# Substitutions in a minibinder against a Bacillota ribonuclease HI family protein

The starting design was a 75-residue minibinder that laid a helix and the edge of a β-sheet against its target, a ribonuclease HI family protein from Bacillota. All structures and binding outcomes here were computer predictions, not measurements.

Target sequence: MRTIMYIDGASRGNPGPASCAAVILSEGVPEREIGLFIGTTTNNVAEYAALILGLQEAKDLGSEEVVIFSDSNLCVQQIKGEFKVSSPNLSPLHKKATELLKGFSHWEIHHIPREKNERADSLTDRILDLERLISKELNS

Starting binder: MNIDIEIKFEEKDPEIDEELLRRIARHHVESVLEAGINSSDEFVWLVDGTIYLMKKERKGNTITVTIKKPRKYSF

Structure prediction before any mutation:
């Protein structure tokens, strides 16, 4: 089974409140949209969290092949091995992502413009908006 | 290091795909712990258009995530 995913991570502040999202398109399976609030962190950490989220879901669906689209050039190039990963905050996430990728018989990762990643971007924004509203209600 | 992750639902709801939510919650907590990310004790999810609230509590080597179906929100 082949899975295509669009991932996005976002933060409001760097660091700041952050979210990640994955739009997951698998052959013969209904589409899946997953968005998560992940706490206070950076946008780069959020992007890696989105990648891991998507990869874990693809693995649970039994995918053999994955194609990943991201608007983070840093994340894409680090996963490809083109850029070094020296940040202590990113190194464990990069290791986790590359371990997950080894479980697929084939994988690709591609950098795309933000304008072509609108669905995942919208999910990350919605999560951050929802978290602000819900947190006010719980803490009132 | 071995961390036990327990997933609970605040109430039964036959319209909730509990197996899906358990899987996603477990993977998220495991990834956050492995990466050392400072995560919120309460957080929101969006899964296929449905909003869930989750409360994470750590006690020793056990992390308990309680999932509840929130009230409808207008945006």
């Amino acid at each position: 089974m082949r899975t295509i995913m669009y991932i996005d991570g976002a933060s409001r502040g760097n660091p700041g409140p952050a979210s990640c999202a994955a739009v997951i398109l698998s052959e013969g399976v209904p589409e899946r949209e997953i968005g998560l609030f992940i706490g206070t962190t950076t946008n780069n950490v959020a992007e890696y969290a989105a990648l891991i989220l998507g990869l874990q879901e693809a693995k649970d669906l039994g995918s053999e092949e994955v194609v990943i689209f991201s608007d983070s050039n840093l994340c894409v190039q680090q996963i490809k091995g083109e850029f070094k990963v020296s940040s202590p905050n990113l190194s464990p996430l990069h290791k986790k992502a590359t371990e997950l990728l080894k479980g697929f018989s084939h994988w690709e990762i591609h950098h795309i413009p933000r304008e072509k990643n609108e669905r995942a971007d919208s999910l990350t924004d919605r999560i951050l908006d929802l978290e602000r509203l819900i947190s006010k209600e719980l803490n009132s | 290091m071995n961390i036990d992750i327990e997933i609970k639902f605040e109430e039964k709801d036959p319209e909730i795909d509990e197996e899906l939510l358990r899987r996603i919650a477990r993977h998220h907590v495991e990834s956050v712990l492995e990466a050392g990310i400072n995560s919120s004790d309460e957080f929101v999810w969006l899964v296929d258009g449905t909003i869930y609230l989750m409360k994470k509590e750590r006690k020793g080597n056990t992390i308990t995530v309680t999932i509840k179906k929130p009230r409808k929100y207008s945006f």

The binder's second strand paired with a target strand, with backbone hydrogen bonds from Val44 and Leu46 to target Phe37 and Gly35. In the following loop, Asp48 continued the pairing with target Glu33 and formed a salt bridge with target Arg32.

Along the binder's first helix, Ile24 and His28 covered target Ile34, Leu36 and Ile38, while Arg23 paired with target Glu57 and Asp60. The binder's sheet and C-terminal tail leaned on a target helix bearing Ile127, Leu130 and Ile134. Each variant was compared with its parent, the best design up to that point.

## 1. Leu20→Met

After Leu20→Met, predicted affinity stayed level with the parent's. Leucine, in the binder's first helix, had rested against target Arg32, and methionine did the same. Either nonpolar side chain could apparently cover the arginine's hydrocarbon stem, and the parent was retained.

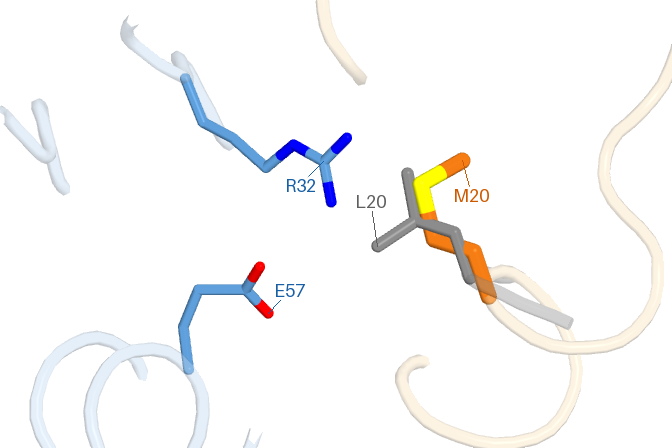
Leu20→Met, with the old side chain in gray, the new one in orange, and target Arg32 and Glu57 in blue. The close-ups each come from a single predicted structure, whose polar contacts are dashed; only those that persist from model to model count as bonds in the text.

## 2. Ile37→Trp/Tyr73→Ile

Ile37→Trp/Tyr73→Ile was flagged as probably indistinguishable from the parent in modelled binding. Ile37, in the loop after the binder's helix, had touched target Val45, whereas tryptophan found no lasting partner. In the tail, isoleucine lost Tyr73's hydrogen bond to target Glu137 and only grazed Ile134. The contacts did not explain why these losses were tolerated, and neither substitution was kept.

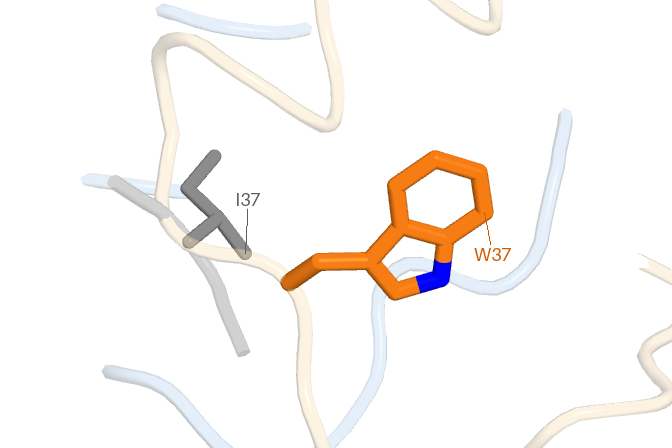
Ile37→Trp, with the parent overlaid on the new pose and no target residue near enough to draw.

## 3. Val47→Pro/Asp48→Asn

With Val47→Pro/Asp48→Asn installed, the design was predicted to be an inferior binder. Binder Val47 had only brushed target Glu33 and Ile34, while Asp48 had held Arg32 and Glu33. The variant could not be placed reliably, so its contacts were unknown. Proline can distort a strand and asparagine lacks the charge for a salt bridge, so either might have contributed. Both were dropped.

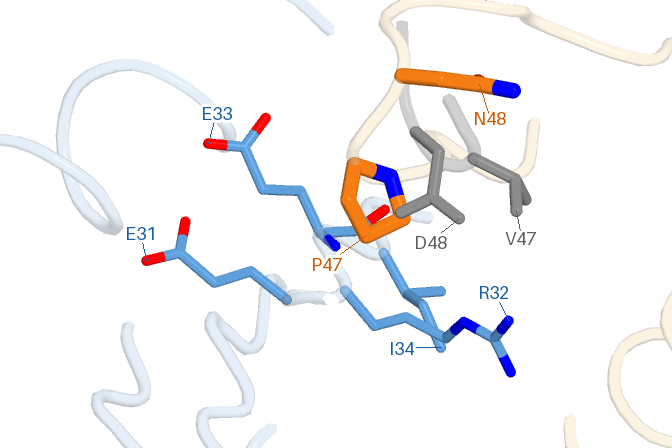
Val47→Pro/Asp48→Asn laid onto the parent's pose, beside target Glu31, Arg32, Glu33 and Ile34.

## 4. Asp48→Ala

After Asp48→Ala alone, computed affinity fell below the parent's. Again no dependable bound arrangement emerged. Alanine can still make backbone hydrogen bonds, so the likely cost was the missing carboxylate, which had paired with target Arg32 and may have steadied the end of the strand pairing. Aspartate stayed.

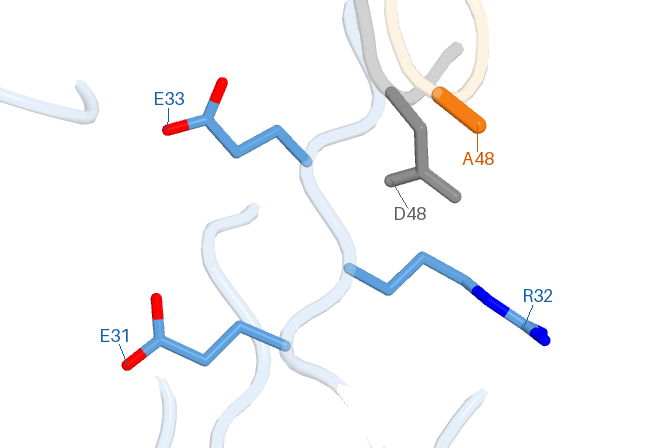
Asp48→Ala with target Glu31, Arg32 and Glu33.

## 5. Leu20→Tyr

Leu20→Tyr came out as probably no different from the parent in predicted binding. Tyrosine kept leucine's contact with target Arg32, reached Glu57 as well, and hydrogen-bonded to both. Such bonds may only have replaced ones these groups would otherwise make with water. The parent was unchanged.

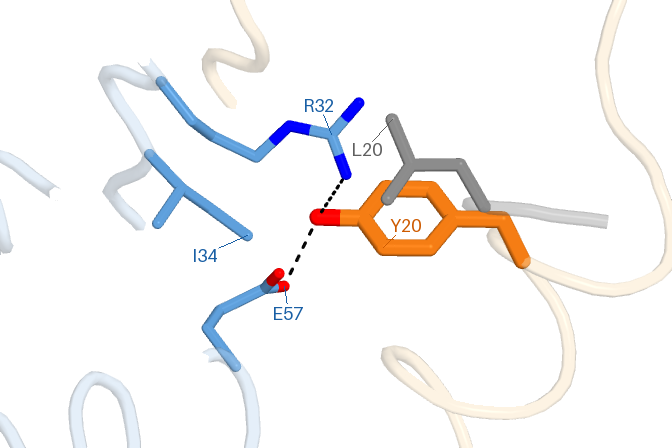
Leu20→Tyr among target Arg32, Ile34 and Glu57.

## 6. Ile24→Val/Asp48→Leu

With Ile24→Val/Asp48→Leu in place, the binder was expected to be weaker than its parent. Valine shortened a helix side chain that had covered target Ile34 and Leu36, and leucine removed the charge facing target Arg32. The new pose was too uncertain to read. Losing Asp48 could have been enough, judging by variant 4, which left valine's effect unresolved. The pair was discarded.

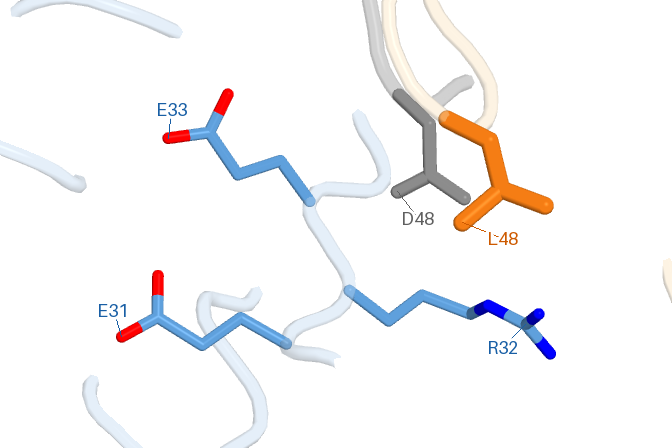
Asp48→Leu superimposed on the parent's pose, near target Glu31, Arg32 and Glu33.

## 7. Leu20→Phe/Asp48→Phe

After Leu20→Phe/Asp48→Phe, the binder showed a predicted loss of affinity. Both original residues had contacted target Arg32, and the variant had no trustworthy placement. Aromatic rings can stack on arginine, but here they seemed unable to replace the salt bridge. Neither substitution was tested alone or carried forward.

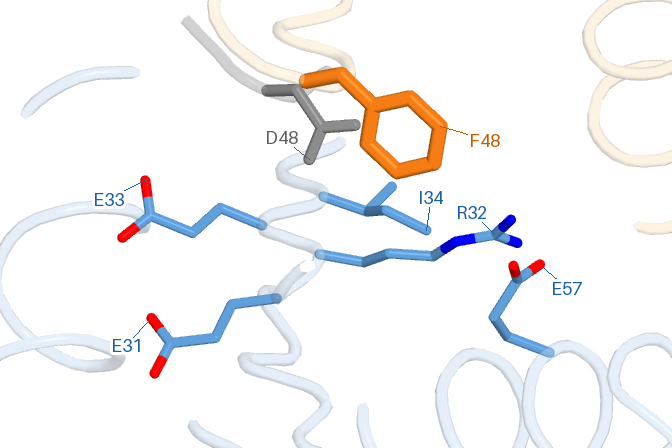
Asp48→Phe with target Glu31 through Ile34 and Glu57.

## 8. Ser31→Leu/Tyr73→Phe

Ser31→Leu/Tyr73→Phe was flagged as probably far tighter than the parent in modelled binding. Ser31, on the binder's helix, had only skimmed target Ile52, Gln56 and Leu93, while leucine settled against Ala49 and Ile52. In the tail, phenylalanine gave up tyrosine's hydrogen bond to target Glu137 and its steady contact with Ile134.

Filling a nonpolar patch that serine had left mostly uncovered was a plausible explanation, although this variant alone could not divide the credit. The double substitution became the parent.

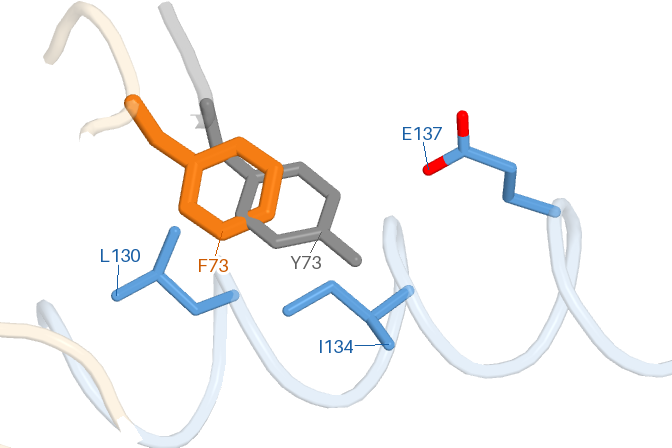
Tyr73→Phe beside target Leu130, Ile134 and Glu137.

## 9. Trp45→Ala

With Trp45→Ala installed, the design was predicted to be a superior binder. Tryptophan, in the binder's pairing strand, had lain on target Leu36, whereas alanine made only glancing contact with Gly35, Leu36 and Ile127. Binder His28 gained a hydrogen bond to the backbone of target Phe37, and binder Glu34 met target Leu93. Meanwhile, binder Ile24 left target Leu36, and binder Asn38 lost a backbone bond to target Thr40.

Removing the bulky ring may have let the helix and strand seat more comfortably. Ala45 was carried forward.

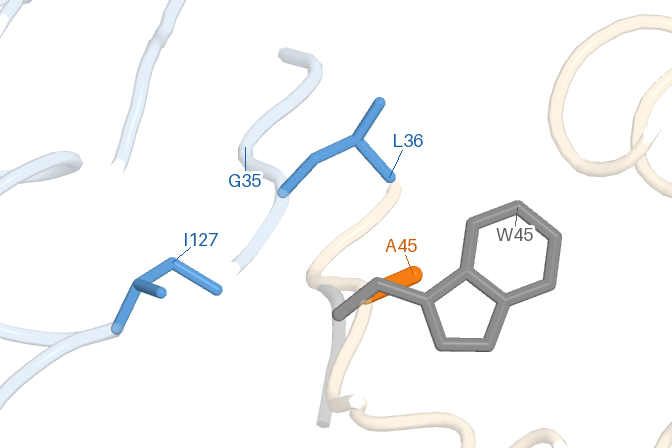
Trp45→Ala with target Gly35, Leu36 and Ile127.

## 10. Phe73→Tyr

After Phe73→Tyr, computed affinity matched the parent's. In this parent, Phe73 rested on target Ile134, and tyrosine added contact with Leu130 and a hydrogen bond to Glu137. Since undoing this half of variant 8 made little difference, Leu31 was the likely source of that large gain. Phenylalanine remained.

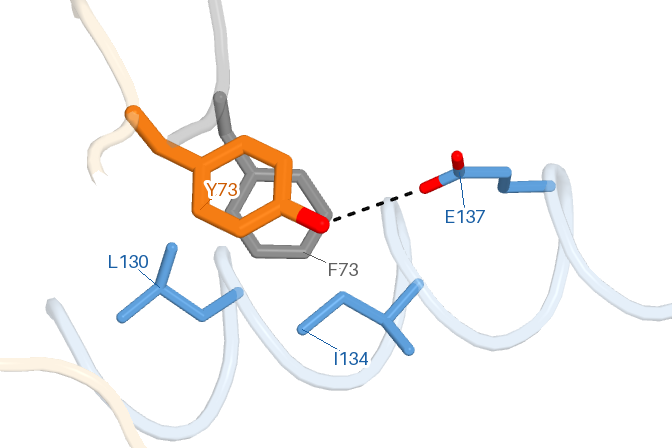
Phe73→Tyr next to target Leu130, Ile134 and Glu137.

## 11. His28→Tyr/Ala35→Asn

The prediction for His28→Tyr/Ala35→Asn was that binding was probably looser than the parent's. Tyrosine lay on target Leu36 and Ile38 but lacked histidine's bond to the Phe37 backbone. Asparagine, like alanine, touched target Leu93, now setting a polar amide beside it.

Along the same binder helix, His27, Leu31 and Glu34 lost interactions with target Asp60, Ile52 and Leu93, respectively, though the loop and tail gained contacts. Either larger side chain might have nudged the helix out of position, and both were rejected.

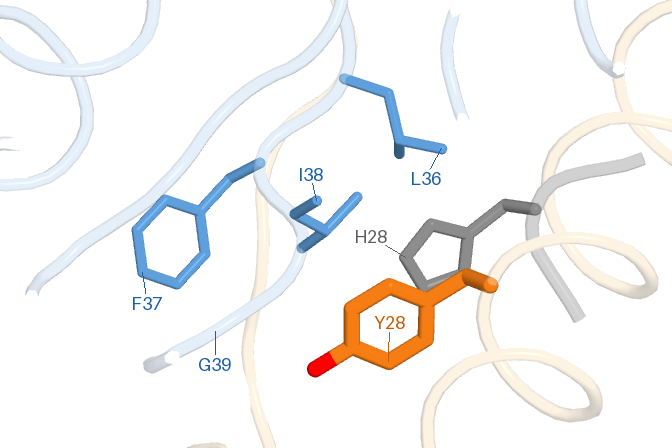
His28→Tyr against target Leu36, Phe37, Ile38 and Gly39.

## 12. Leu20→Asp

With Leu20→Asp in place, the design was modelled as an equivalent binder. Aspartate exchanged leucine's packing on target Arg32 for a salt bridge, but also sat near the negative charge of target Glu57. Attraction and repulsion may have cancelled, and leucine was kept.

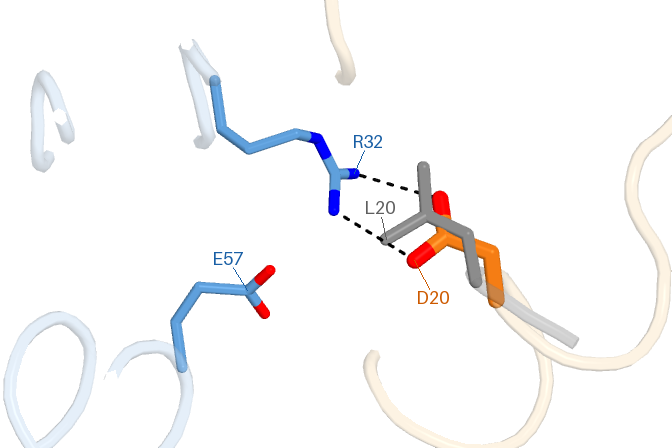
Leu20→Asp with target Arg32 and Glu57.

## 13. Phe75→Arg

After Phe75→Arg, expected affinity was about the same as the parent's. The binder's terminal phenylalanine had covered target Leu130 and Leu133, while arginine held no consistent contact. Binder Phe73 picked up target Leu130 and binder Asn38 regained its bond to target Thr40, perhaps compensating. The substitution was not adopted.

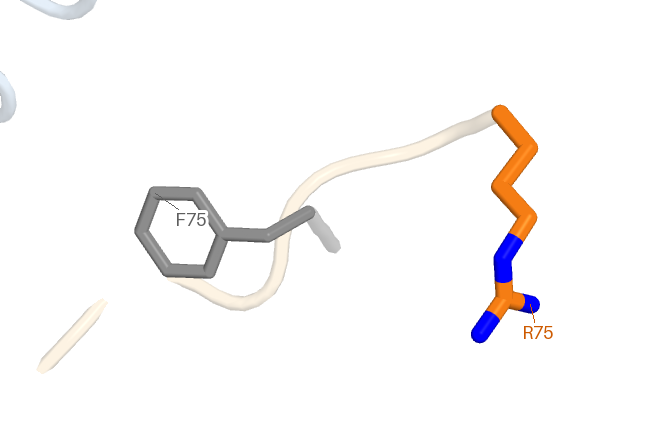
Phe75→Arg, with the parent laid onto the new pose and no target residue within drawing range.

## 14. His27→Thr

His27→Thr was flagged as probably tighter than the parent in predicted binding. Histidine, on the binder's helix, had touched target Leu53 and Gln56 and hydrogen-bonded to Gln56 and Asp60. Threonine kept only the Leu53 contact. However, binder Asp17 gained a salt bridge to target Arg32, and binder Ile24 and His28 closed onto target Leu36 and Ile38. Binder Glu34 lost its packing against target Leu93 and Lys96.

The smaller residue may have allowed a helix fit worth more than the lost hydrogen bonds. This variant became the parent.

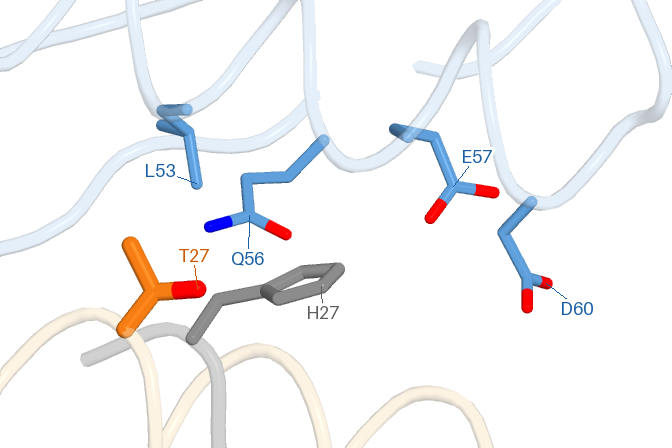
His27→Thr facing target Leu53, Gln56, Glu57 and Asp60.

## 15. Phe73→Tyr

With Phe73→Tyr installed on the Thr27 parent, the binder was again predicted to be equivalent. Phenylalanine had lain across target Leu130 and Ile134, but this time tyrosine made no persistent contact. That suggested a mobile tail contributing little, and the parent stood.

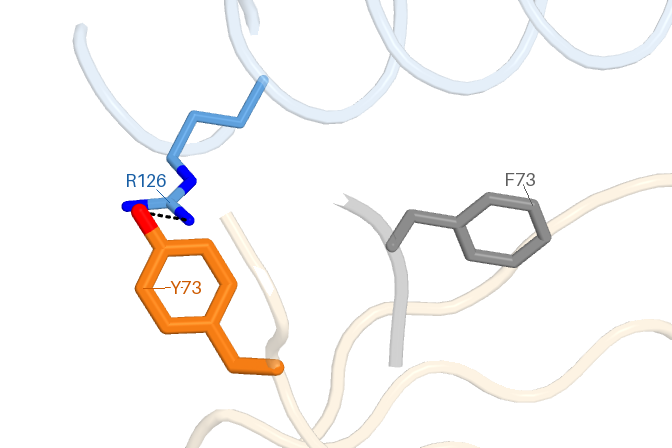
Phe73→Tyr near target Arg126, with the parent superimposed on the new pose.

## 16. Phe73→Asn

After Phe73→Asn, modelled affinity remained on a par with the parent's. Asparagine traded the ring's contacts with target Leu130 and Ile134 for a hydrogen bond to Arg126, and binder Val44 took up contact with target Leu130. Position 73 apparently did not need an aromatic residue, but the parent was retained.

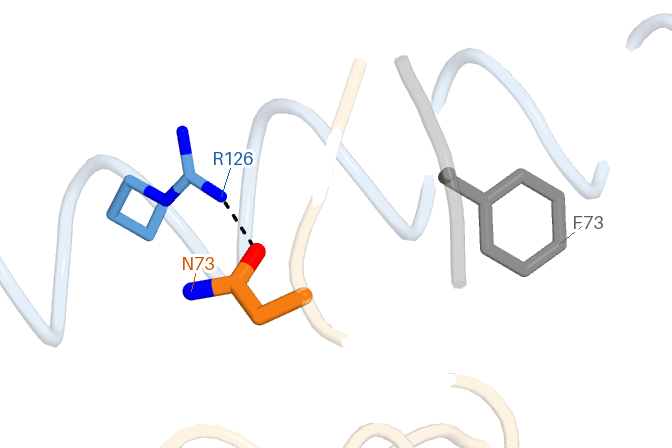
Phe73→Asn and target Arg126, with the parent overlaid on the new pose.

## 17. Ile37→Ala

Ile37→Ala came out as probably looser than the parent in computed binding. The binder's loop isoleucine had nestled among target Ile38, Gly39, Thr41 and Val45, whereas alanine scarcely reached Ile38, Thr40 and Thr41. Ile37 was kept.

Lost nonpolar bulk was the likely cause. Tryptophan had been tolerated without steady contacts in variant 2, but that was a double substitution in an earlier parent, where Ile37 was less engaged.

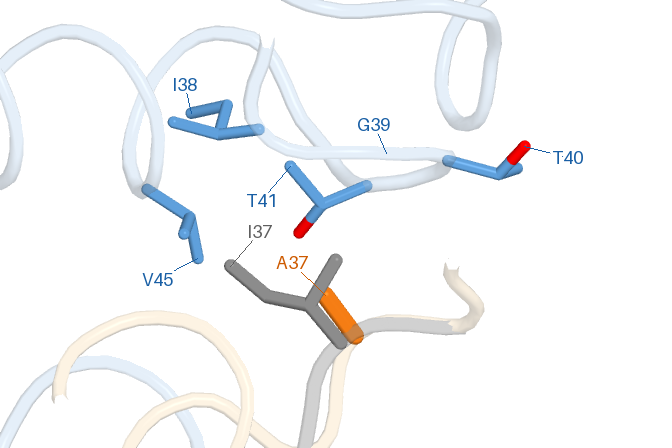
Ile37→Ala among target Ile38, Gly39, Thr40, Thr41 and Val45.

## 18. Val44→Trp

With Val44→Trp in place, the design was expected to bind about as well as its parent. Both strand residues bonded to the backbone of target Phe37 and touched Ile127, Glu131 and Ile134. Tryptophan added packing on Phe37 and a hydrogen bond to the Ile127 backbone, but binder Phe43 lost its own contact with target Phe37. This looked like an even exchange, and valine stayed.

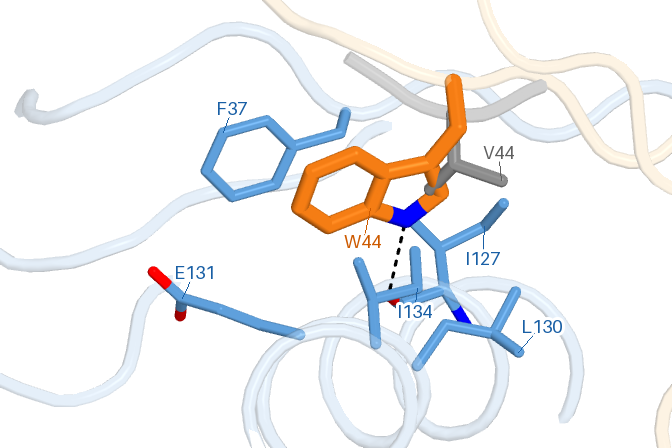
Val44→Trp with target Phe37, Ile127, Leu130, Glu131 and Ile134.

## 19. Phe75→Gln

After Phe75→Gln, predicted affinity was essentially unchanged. Phenylalanine had rested on target Asp129, Leu130 and Leu133, while glutamine only brushed Arg126. Binder Arg71 lost its salt bridge to target Glu137, and binder Glu34 gained contact with target Pro92 and Leu93. The terminal ring again seemed dispensable, though glutamine was not carried forward.

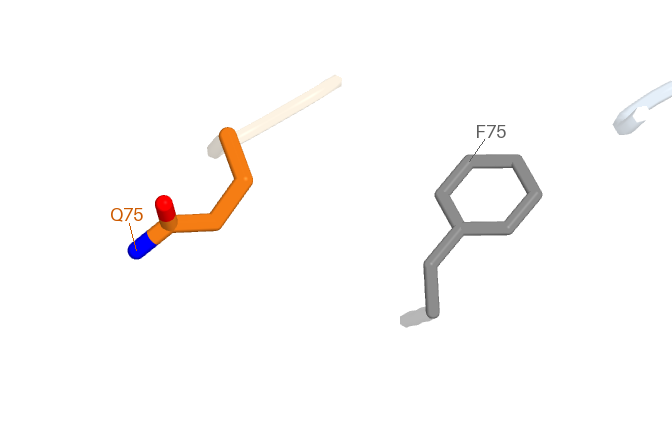
Phe75→Gln, with the parent placed on the new pose and no target residue close enough to show.

## The resulting design and what the target wanted

The best design overall was variant 14, carrying His27→Thr/Ser31→Leu/Trp45→Ala/Tyr73→Phe. It was predicted to bind far better than the starting design, and its interface was modelled with confidence.

Final binder: MNIDIEIKFEEKDPEIDEELLRRIARTHVELVLEAGINSSDEFVALVDGTIYLMKKERKGNTITVTIKKPRKFSF

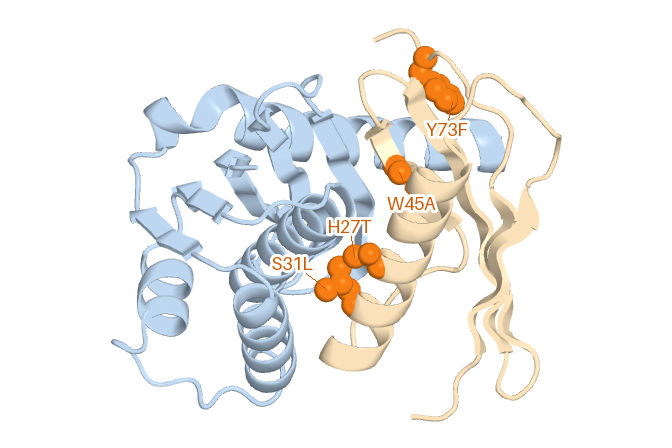
The whole final complex, with the target in pale blue, the binder in pale orange and the side chains that differ from the start as orange spheres.

The predictions favored a binder that paired with the target's exposed strand and covered the nonpolar surface beside it. Binder Val44, Leu46 and Asp48 supplied backbone bonds to target Phe37, Gly35 and Glu33. Position 48 appeared to need an acidic side chain opposite target Arg32, since every variant lacking the aspartate fared worse.

Beside the strand, the predictions favored substantial hydrophobic residues at binder position 31, against target Ala49 and Ile52, and at position 37, near target Val45. They preferred smaller residues at binder positions 27 and 45, where threonine and alanine outperformed rings that had more direct contact. Binder His28 and Ala35 were best left as they were, although they were only changed together.

Binder positions 20, 73 and 75 accepted varied chemistry, and position 44 took a larger side chain with its backbone pairing intact, all without predicted benefit. The things to avoid were removing Asp48, trimming Ile37 to alanine, enlarging positions 28 and 35 together, and assuming that an extra hydrogen bond would improve predicted binding.